The starting design is a 78-residue minibinder, modelled with its first and third helices lying against a ribosomal-protein-alanine acetyltransferase from Fastidiosibacteraceae.

The starting binder reads: SEKERKRRRRKRKMKRIFREYARDLLVHGEPLPSEELEEMINEGDEYDPDDPDDTRNYDLLGLSREELDALISKMEAL

The target reads: MQYQILPLGENHLPQMMDIEREVFEYPWSASQMKDSILSAHTETWGLFDLNHQLIAFAVISVIFDEAEILNFSVAKSYQHQGFGQKLLAYLMNHLSYKQIEKLFLEVRITNIPAISIYRKYGFEEISIRKNYYRVGDKHEDALVLQATLQIQHSTHYF

The predicted pose of the binder on its target:
């Protein structure tokens, strides 16, 4: 399936919130999502089909020479089709051209498939955040993962 | 030199503090708890009031998203 990856703005908030509420047991509020779009130190990126439907999005912080994935969502009907990996690869390449040295994320310690994918992309465990995620009446630990990005310089291609 | 090594350690700590503060504010909708923030700020090397990367030089408690953004921008300009 053909797709494009574009920066998101406030006008995309309704589509982002539709995905957020569909995917997460404890979604961000619309106010939190709007604040993240408007923050001077975040970037928000969306993966769209050719009919301009939002398939996946990410909110990343970019502060000094470090970045962190704060939210990463793929619409339920498009999950398990590689769109998450396509967006992740795009972001890591994009950040490498912005002189970002390190990329961080948190993932549920029990999410073995996601951890496996992140290791494939060069992420390594650096710590554990206790009781970071809610799971019904209980909490679950998060692994903190870090990738060291290979800094790229702009080149002119033919 | 030992002075340069201390400055590099303070800078790494400063980057971590702002990254984690921004994450908690945006993801959880709340600033870092004062106890956690104070613990992070006081970790490591001796206080240096002349080092702009020493987070003990700034009032970090209870910042709004806009206030945190403004402070980070000031720090990035240094």
């Amino acid at each position: 399936m053909q797709y494009q990856i574009l920066p998101l703005g406030e006008n995309h908030l309704p589509q982002m919130m539709d995905i957020e509420r569909e995917v997460f047991e404890y979604p961000w509020s619309a106010s939190q999502m709007k604040d993240s779009i408007l923050s001077a130190h975040t970037e928000t990126w969306g993966l769209f089909d050719l009919n301009h439907q939002l398939i996946a999005f990410a909110v990343i912080s970019v502060i000094f020479d470090e970045a962190e994935i704060l939210n990463f969502s793929v619409a339920k009907s498009y999950q398990h089709q590689g769109f998450g990996q396509k967006l992740l690869a795009y972001l890591m390449n994009h950040l490498s051209y912005k002189q970002i040295e390190k990329l961080f994320l948190e993932v549920r310690i029990t999410n073995i498939p996601a951890i496996s994918i992140y290791r494939k992309y060069g992420f390594e465990e650096i710590s554990i955040r206790k009781n970071y995620y809610r799971v019904g009446d209980k909490h679950e630990d998060a692994l903190v993962l870090q990738a060291t990005l290979q800094i790229q310089h702009s080149t002119h291609y033919f | 030199s030992e002075k340069e090594r201390k400055r590099r350690r303070r800078k790494r700590k400063m980057k971590r503090i702002f990254r984690e503060y921004a994450r908690d504010l945006l993801v959880h909708g709340e600033p870092l708890p004062s106890e956690e923030l104070e613990e992070m700020i006081n970790e490591g090397d001796e206080y240096d009031p002349d080092d702009p990367d020493d987070t003990r030089n700034y009032d970090l408690l209870g910042l709004s998203r806009e206030e945190l953004d403004a402070l980070i921008s000031k720090m990035e300009a240094l």

Every structure and every verdict on binding here comes from computation, with nothing measured. On the binder's first helix, K15, R19 and R23 face the target's acidic D65, E66, E68 and E106. The third helix runs past the target's D35, S39 and H41, and both helices gather around the target's hydrophobic I63 and F64. Each round alters the best design so far, the incumbent.

The binder's H28, on the first helix, rests against the target's Y132, while E76, on the third, hydrogen-bonds to the target's H41 and F64 backbone. Is the predicted effect of H28V with E76F on affinity positive, negative, or null? Strongly negative, and no reliable pose emerges. Losing the glutamate's hydrogen bonds may matter, but the two changes cannot be separated.

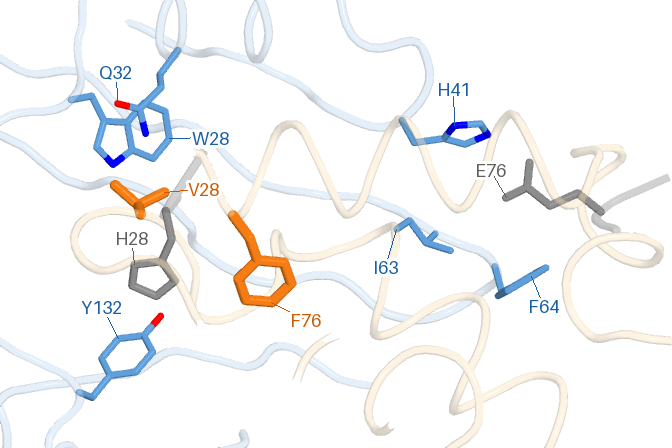
H28V and E76F are overlaid on the earlier pose near the target's H41, F64 and Y132, with old side chains gray, new ones orange and target residues blue. Here and below, any dashes link polar atoms that lie close in one sampled model; the text follows the consensus of the predictions, so the two can differ.

Next come E20V, R23M, L26F and R65A. The binder's E20 pairs with target R129, R23 with target E68 and E106, and R65 with target D35, while L26 touches target S36 and L70. Is this variant predicted to bind better, worse, or the same? Far worse, with no trustworthy placement. Stripping several salt bridges at once is a plausible cause.

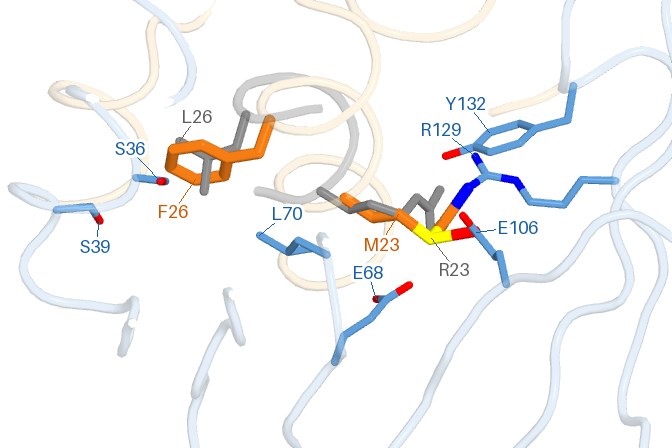
L26F and R23M appear among the target's S36, E68, L70 and E106.

The binder's M14 leans on target F64, and S73 hydrogen-bonds to target H41. Is predicted binding lower or higher after M14Y and S73D? Lower. Both new residues keep those contacts, but binder D69 loses target A40 and binder E76 loses its bond to H41. Perhaps another carboxylate unsettles this already acidic stretch of helix.

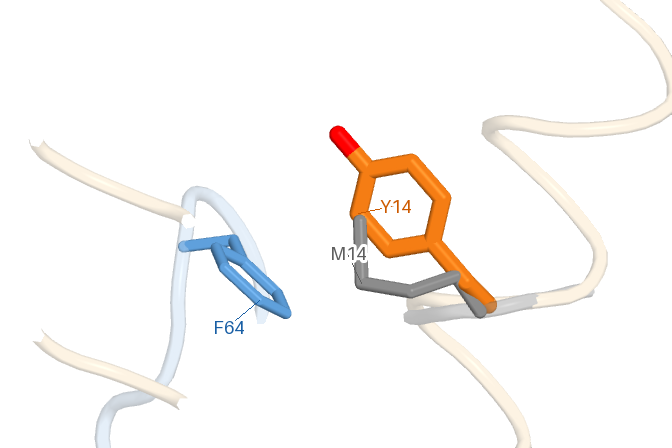
M14Y is shown beside the target's F64.

Now take F18L, A22M, K74R and E76Q. The binder's F18 touches target F64, A22 grazes target I63, K74 has no lasting partner, and E76 bonds to target H41 and the F64 backbone. Does the modelled binder hold on any differently? Yes, it is predicted to hold on better, and all four changes enter the incumbent. L18 spans I63 and F64, M22 settles against I63, and Q76 keeps the backbone bond but releases H41, while R74 stays unengaged. Fuller cover of I63 is a likely benefit, though no change is tested alone.

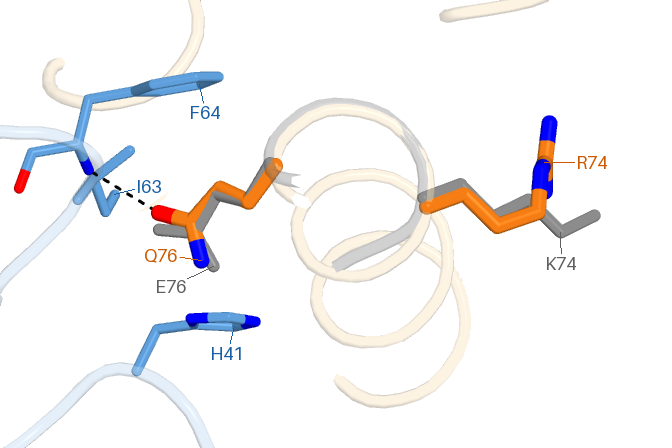
E76Q and K74R are shown with the target's H41, I63 and F64.

With binder L18 covering that hydrophobic patch and R23 bridging target E68 and E106, should L18N with R23E be avoided? Yes, predicted binding drops steeply, and the pose becomes uncertain. Presumably a polar amide suits the patch poorly, and a glutamate is repelled where arginine is attracted.

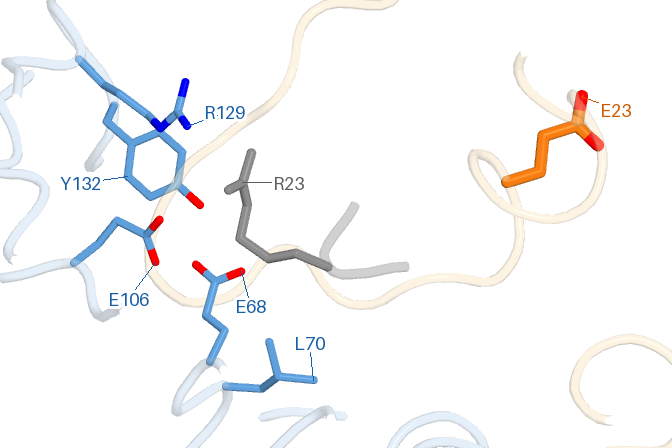
R23E is overlaid on the earlier pose near the target's E68, E106 and R129.

K15Y with R23D replaces the same arginine and a lysine that pairs with target D65 and touches target F64 and E66. Does the variant retain, exceed, or fall short of the incumbent's predicted binding? It falls far short. Y15 keeps only F64, and D23 hydrogen-bonds to target S61 but puts its negative charge beside target E68. The lost salt bridges probably outweigh that new bond.

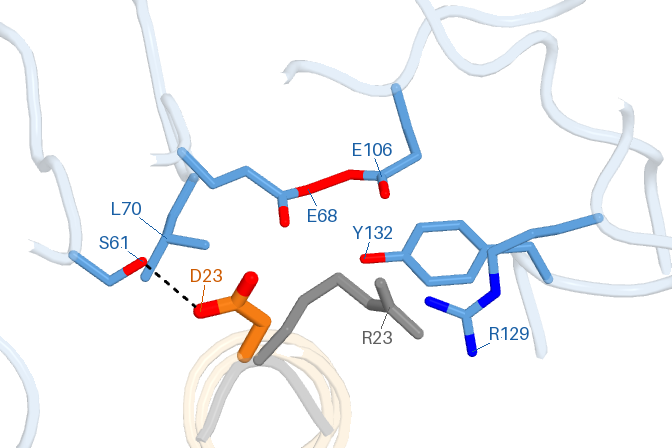
R23D appears with the target's S61, E68, L70 and E106.

On the third helix, S73 bonds to target H41 and Q76 to the backbone of target F64. Is the computed effect of S73Y with Q76R positive, negative, or null? Negative. Y73 only brushes H41, and R76 lies against F64 without the hydrogen bond. These sites seem to prefer compact polar groups to added bulk.

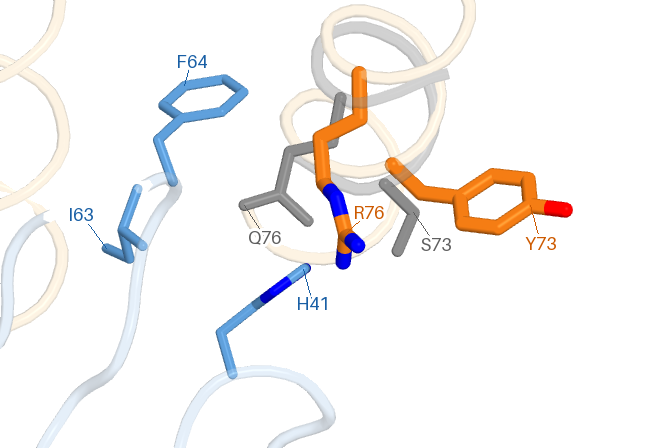
Q76R and S73Y are drawn near the target's H41, I63 and F64.

The binder's V27 nestles against target W28 and L70 and makes a backbone bond to target Q32, while R65 pairs with target D35. Is V27F with R65A expected to bind better, worse, or the same? Worse. F27 trades those partners for target Y132 and Y133, and A65 makes no lasting contact. The ring may be too large for the valine's niche, and the lost salt bridge may add to the cost.

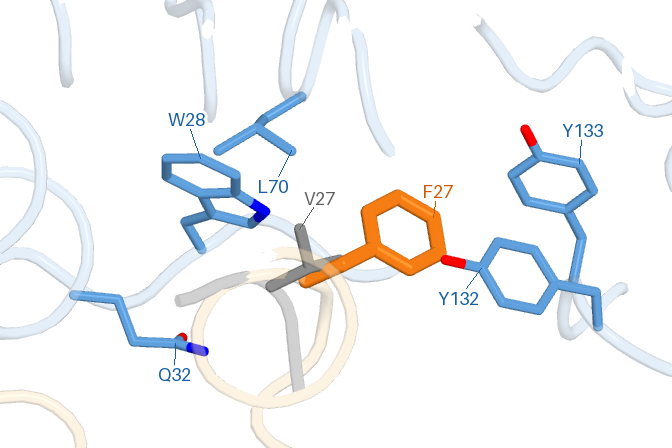
V27F is shown among the target's W28, L70, Y132 and Y133.

K11M and R23G replace a first-helix lysine that skims target F64 and the arginine between target E68 and E106. Is predicted binding lower or higher afterward? Much lower. M11 finds no steady partner, G23 scarcely reaches target L70, and binder M14 and L18 come off F64. Glycine removes the salt bridges and may also loosen the helix.

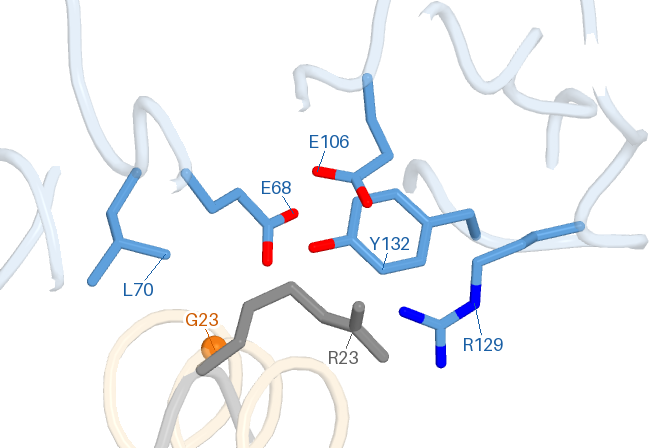
R23G appears near the target's E68, L70 and E106.

Consider M14I, K15H, E20D and D69N. The binder's M14 touches target F64, K15 and E20 pair with target D65 and R129, and D69 bonds to the target loop from S39 to H41. Does the modelled hold change? Yes, it weakens greatly, leaving no dependable pose. Shorter or less charged side chains may miss their partners, but the blame cannot be divided.

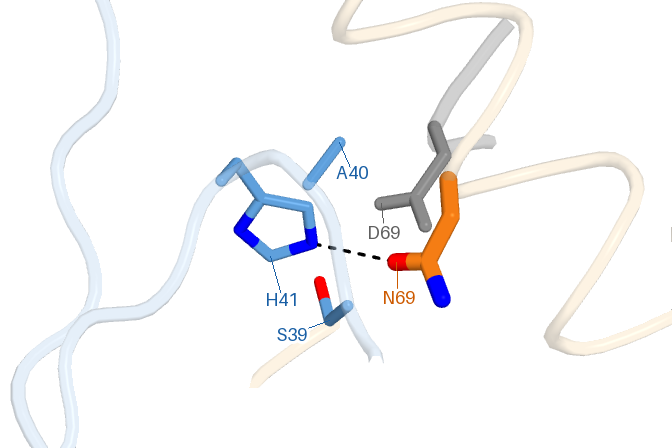
D69N is drawn beside the target's S39, A40 and H41.

The binder's E20 pairs with target R129, and L26 fits against target D35, S36 and L70. Should E20Q with L26F be avoided? Yes, predicted binding drops. Q20 touches R129 without a salt bridge, F26 exchanges L70 for target S39, and binder V27 leaves target W28. Both lost charge and altered fit could contribute.

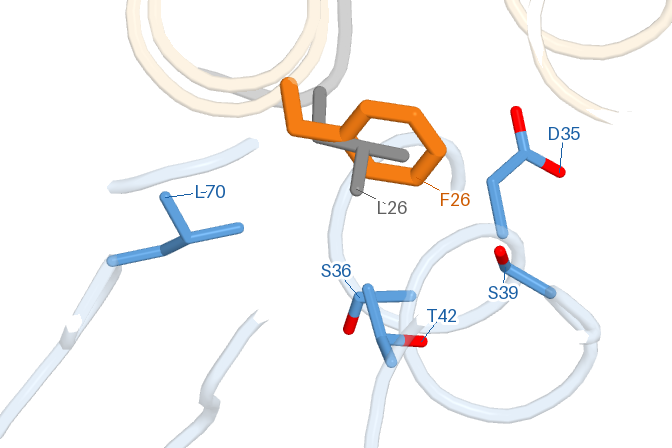
L26F is shown with the target's D35, S36, S39 and L70.

L18E with R65L replaces the leucine on target I63 and F64 and the arginine paired with target D35. Does predicted binding match, exceed, or fall short of the incumbent's? It falls far short. E18 keeps only I63, L65 touches D35 without an opposing charge, and binder Q76 loses its bond to the F64 backbone. A carboxylate on a hydrophobic patch is probably costly, as is the broken ion pair.

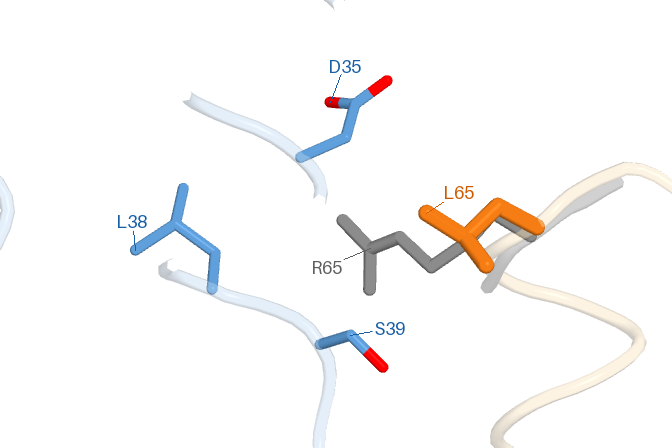
R65L appears beside the target's D35, L38 and S39.

L18P with V27A alters that same leucine and the valine against target W28 and L70. Is the predicted effect on affinity positive, negative, or null? Strongly negative, with no reliable pose to inspect. Proline likely disrupts the first helix, and alanine offers less surface to bury.

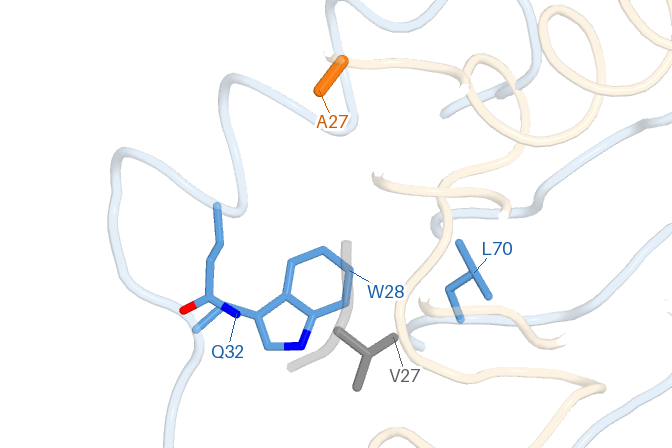
V27A is overlaid on the earlier pose near the target's W28, Q32 and L70.

The binder's I72 sits against target H41 and I63, and R23 still bridges target E68 and E106. Is R23G with I72L predicted to be better, worse, or the same? Far worse, and the binder cannot be placed with confidence. Both variants carrying G23 fare badly, which casts suspicion on the glycine and leaves the effect of L72 unknown.

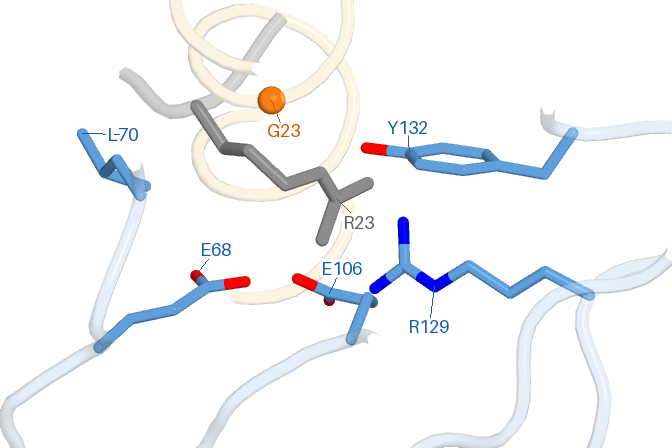
R23G is drawn with the target's E68, E106, R129 and Y132.

The binder's R19 pairs with target E66 and lies along target E68 and F104, while M22 covers target I63. Is computed binding lower or higher after R19H and M22S? Lower. H19 touches I63 and bonds to the E66 backbone but forms no salt bridge, and S22 hardly reaches I63. Weaker charge pairing and thinner hydrophobic cover are both likely costs.

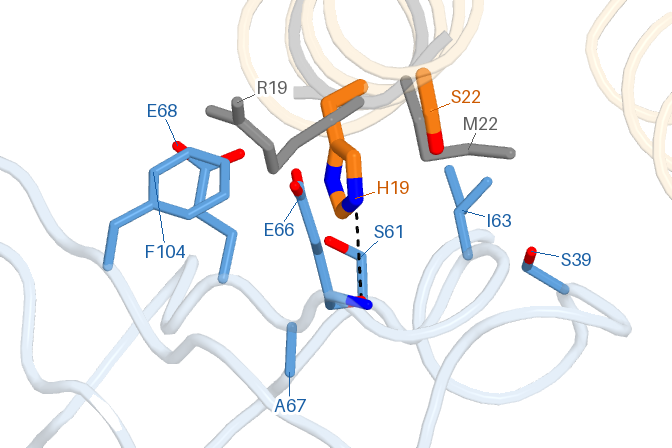
R19H and M22S appear among the target's I63, E66, A67 and F104.

R16H with R23K replaces one arginine that merely grazes target E66 and another that bridges target E68 and E106. Does the modelled binder hold on any differently? Not really, so the incumbent stays. H16 has no lasting contact, and K23 keeps both salt bridges. This suggests that position 23 chiefly needs a positive charge on a long side chain.

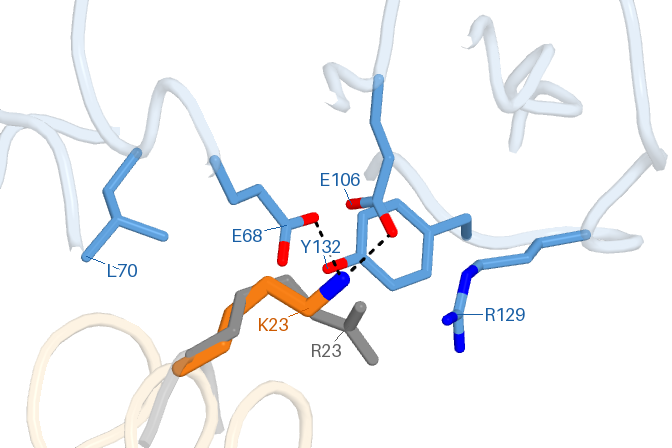
R23K is shown near the target's E68, L70 and E106.

D24W on the first helix, E36I on the second, and E46D and L78Q in loops all replace residues with no steady target contact. Should this set be avoided? Yes, predicted binding drops steeply, and no convincing pose remains. The contacts do not explain why.

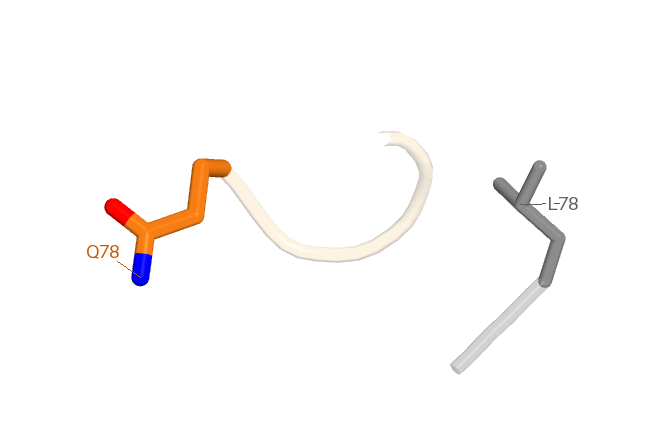
L78Q is overlaid on the earlier pose, with no target residue near enough to draw.

D24W with M75L replaces that unengaged aspartate and a third-helix methionine that only skims target F64. Does the variant retain, exceed, or fall short of the incumbent's predicted binding? It exceeds it, and both changes are kept. L75 now rests against F64 and binder R65 lies closer along target D35, although binder M14 leaves F64 and R23 eases away from target E68. The leucine's fit is a plausible explanation, but W24, despite having no steady contact, could help indirectly.

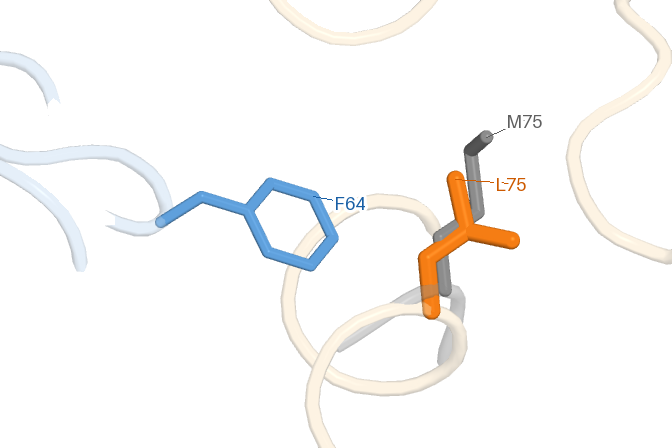
M75L is drawn beside the target's F64.

The best design overall therefore carries F18L, A22M, D24W, K74R, M75L and E76Q. It has a confidently modelled interface and is predicted to bind far better than the start.

Its sequence is: SEKERKRRRRKRKMKRILREYMRWLLVHGEPLPSEELEEMINEGDEYDPDDPDDTRNYDLLGLSREELDALISRLQAL

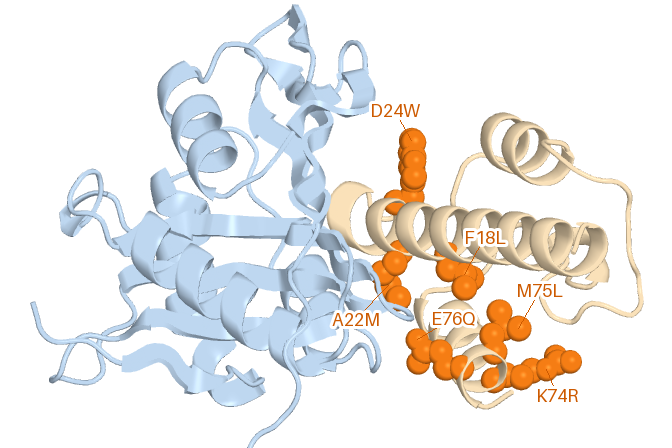
The whole final complex shows the target in pale blue and the binder in pale orange, with side chains that differ from the start as orange spheres.

What, then, does this target want from a binder? Since the changes come in groups, each preference is an inference. The predictions favor aliphatic side chains at binder positions 18, 22, 72 and 75, surrounding the target's I63 and F64. They favor long, positive side chains at binder positions 15, 19 and 23, facing the target's acidic cluster, with either arginine or lysine at 23. The binder's E20 and R65 supply opposite charges for target R129 and D35. Its modestly sized L26 and V27 fit against target L70, while its polar D69, S73 and Q76 hydrogen-bond to the target's loops.

The predictions disfavor variants that put an acid or glycine at binder position 23, a polar residue or proline at 18, or aromatic bulk at 26, 27, 73 or 76. They also counsel care with residues away from the interface, where changes can still cost the binder its modelled hold.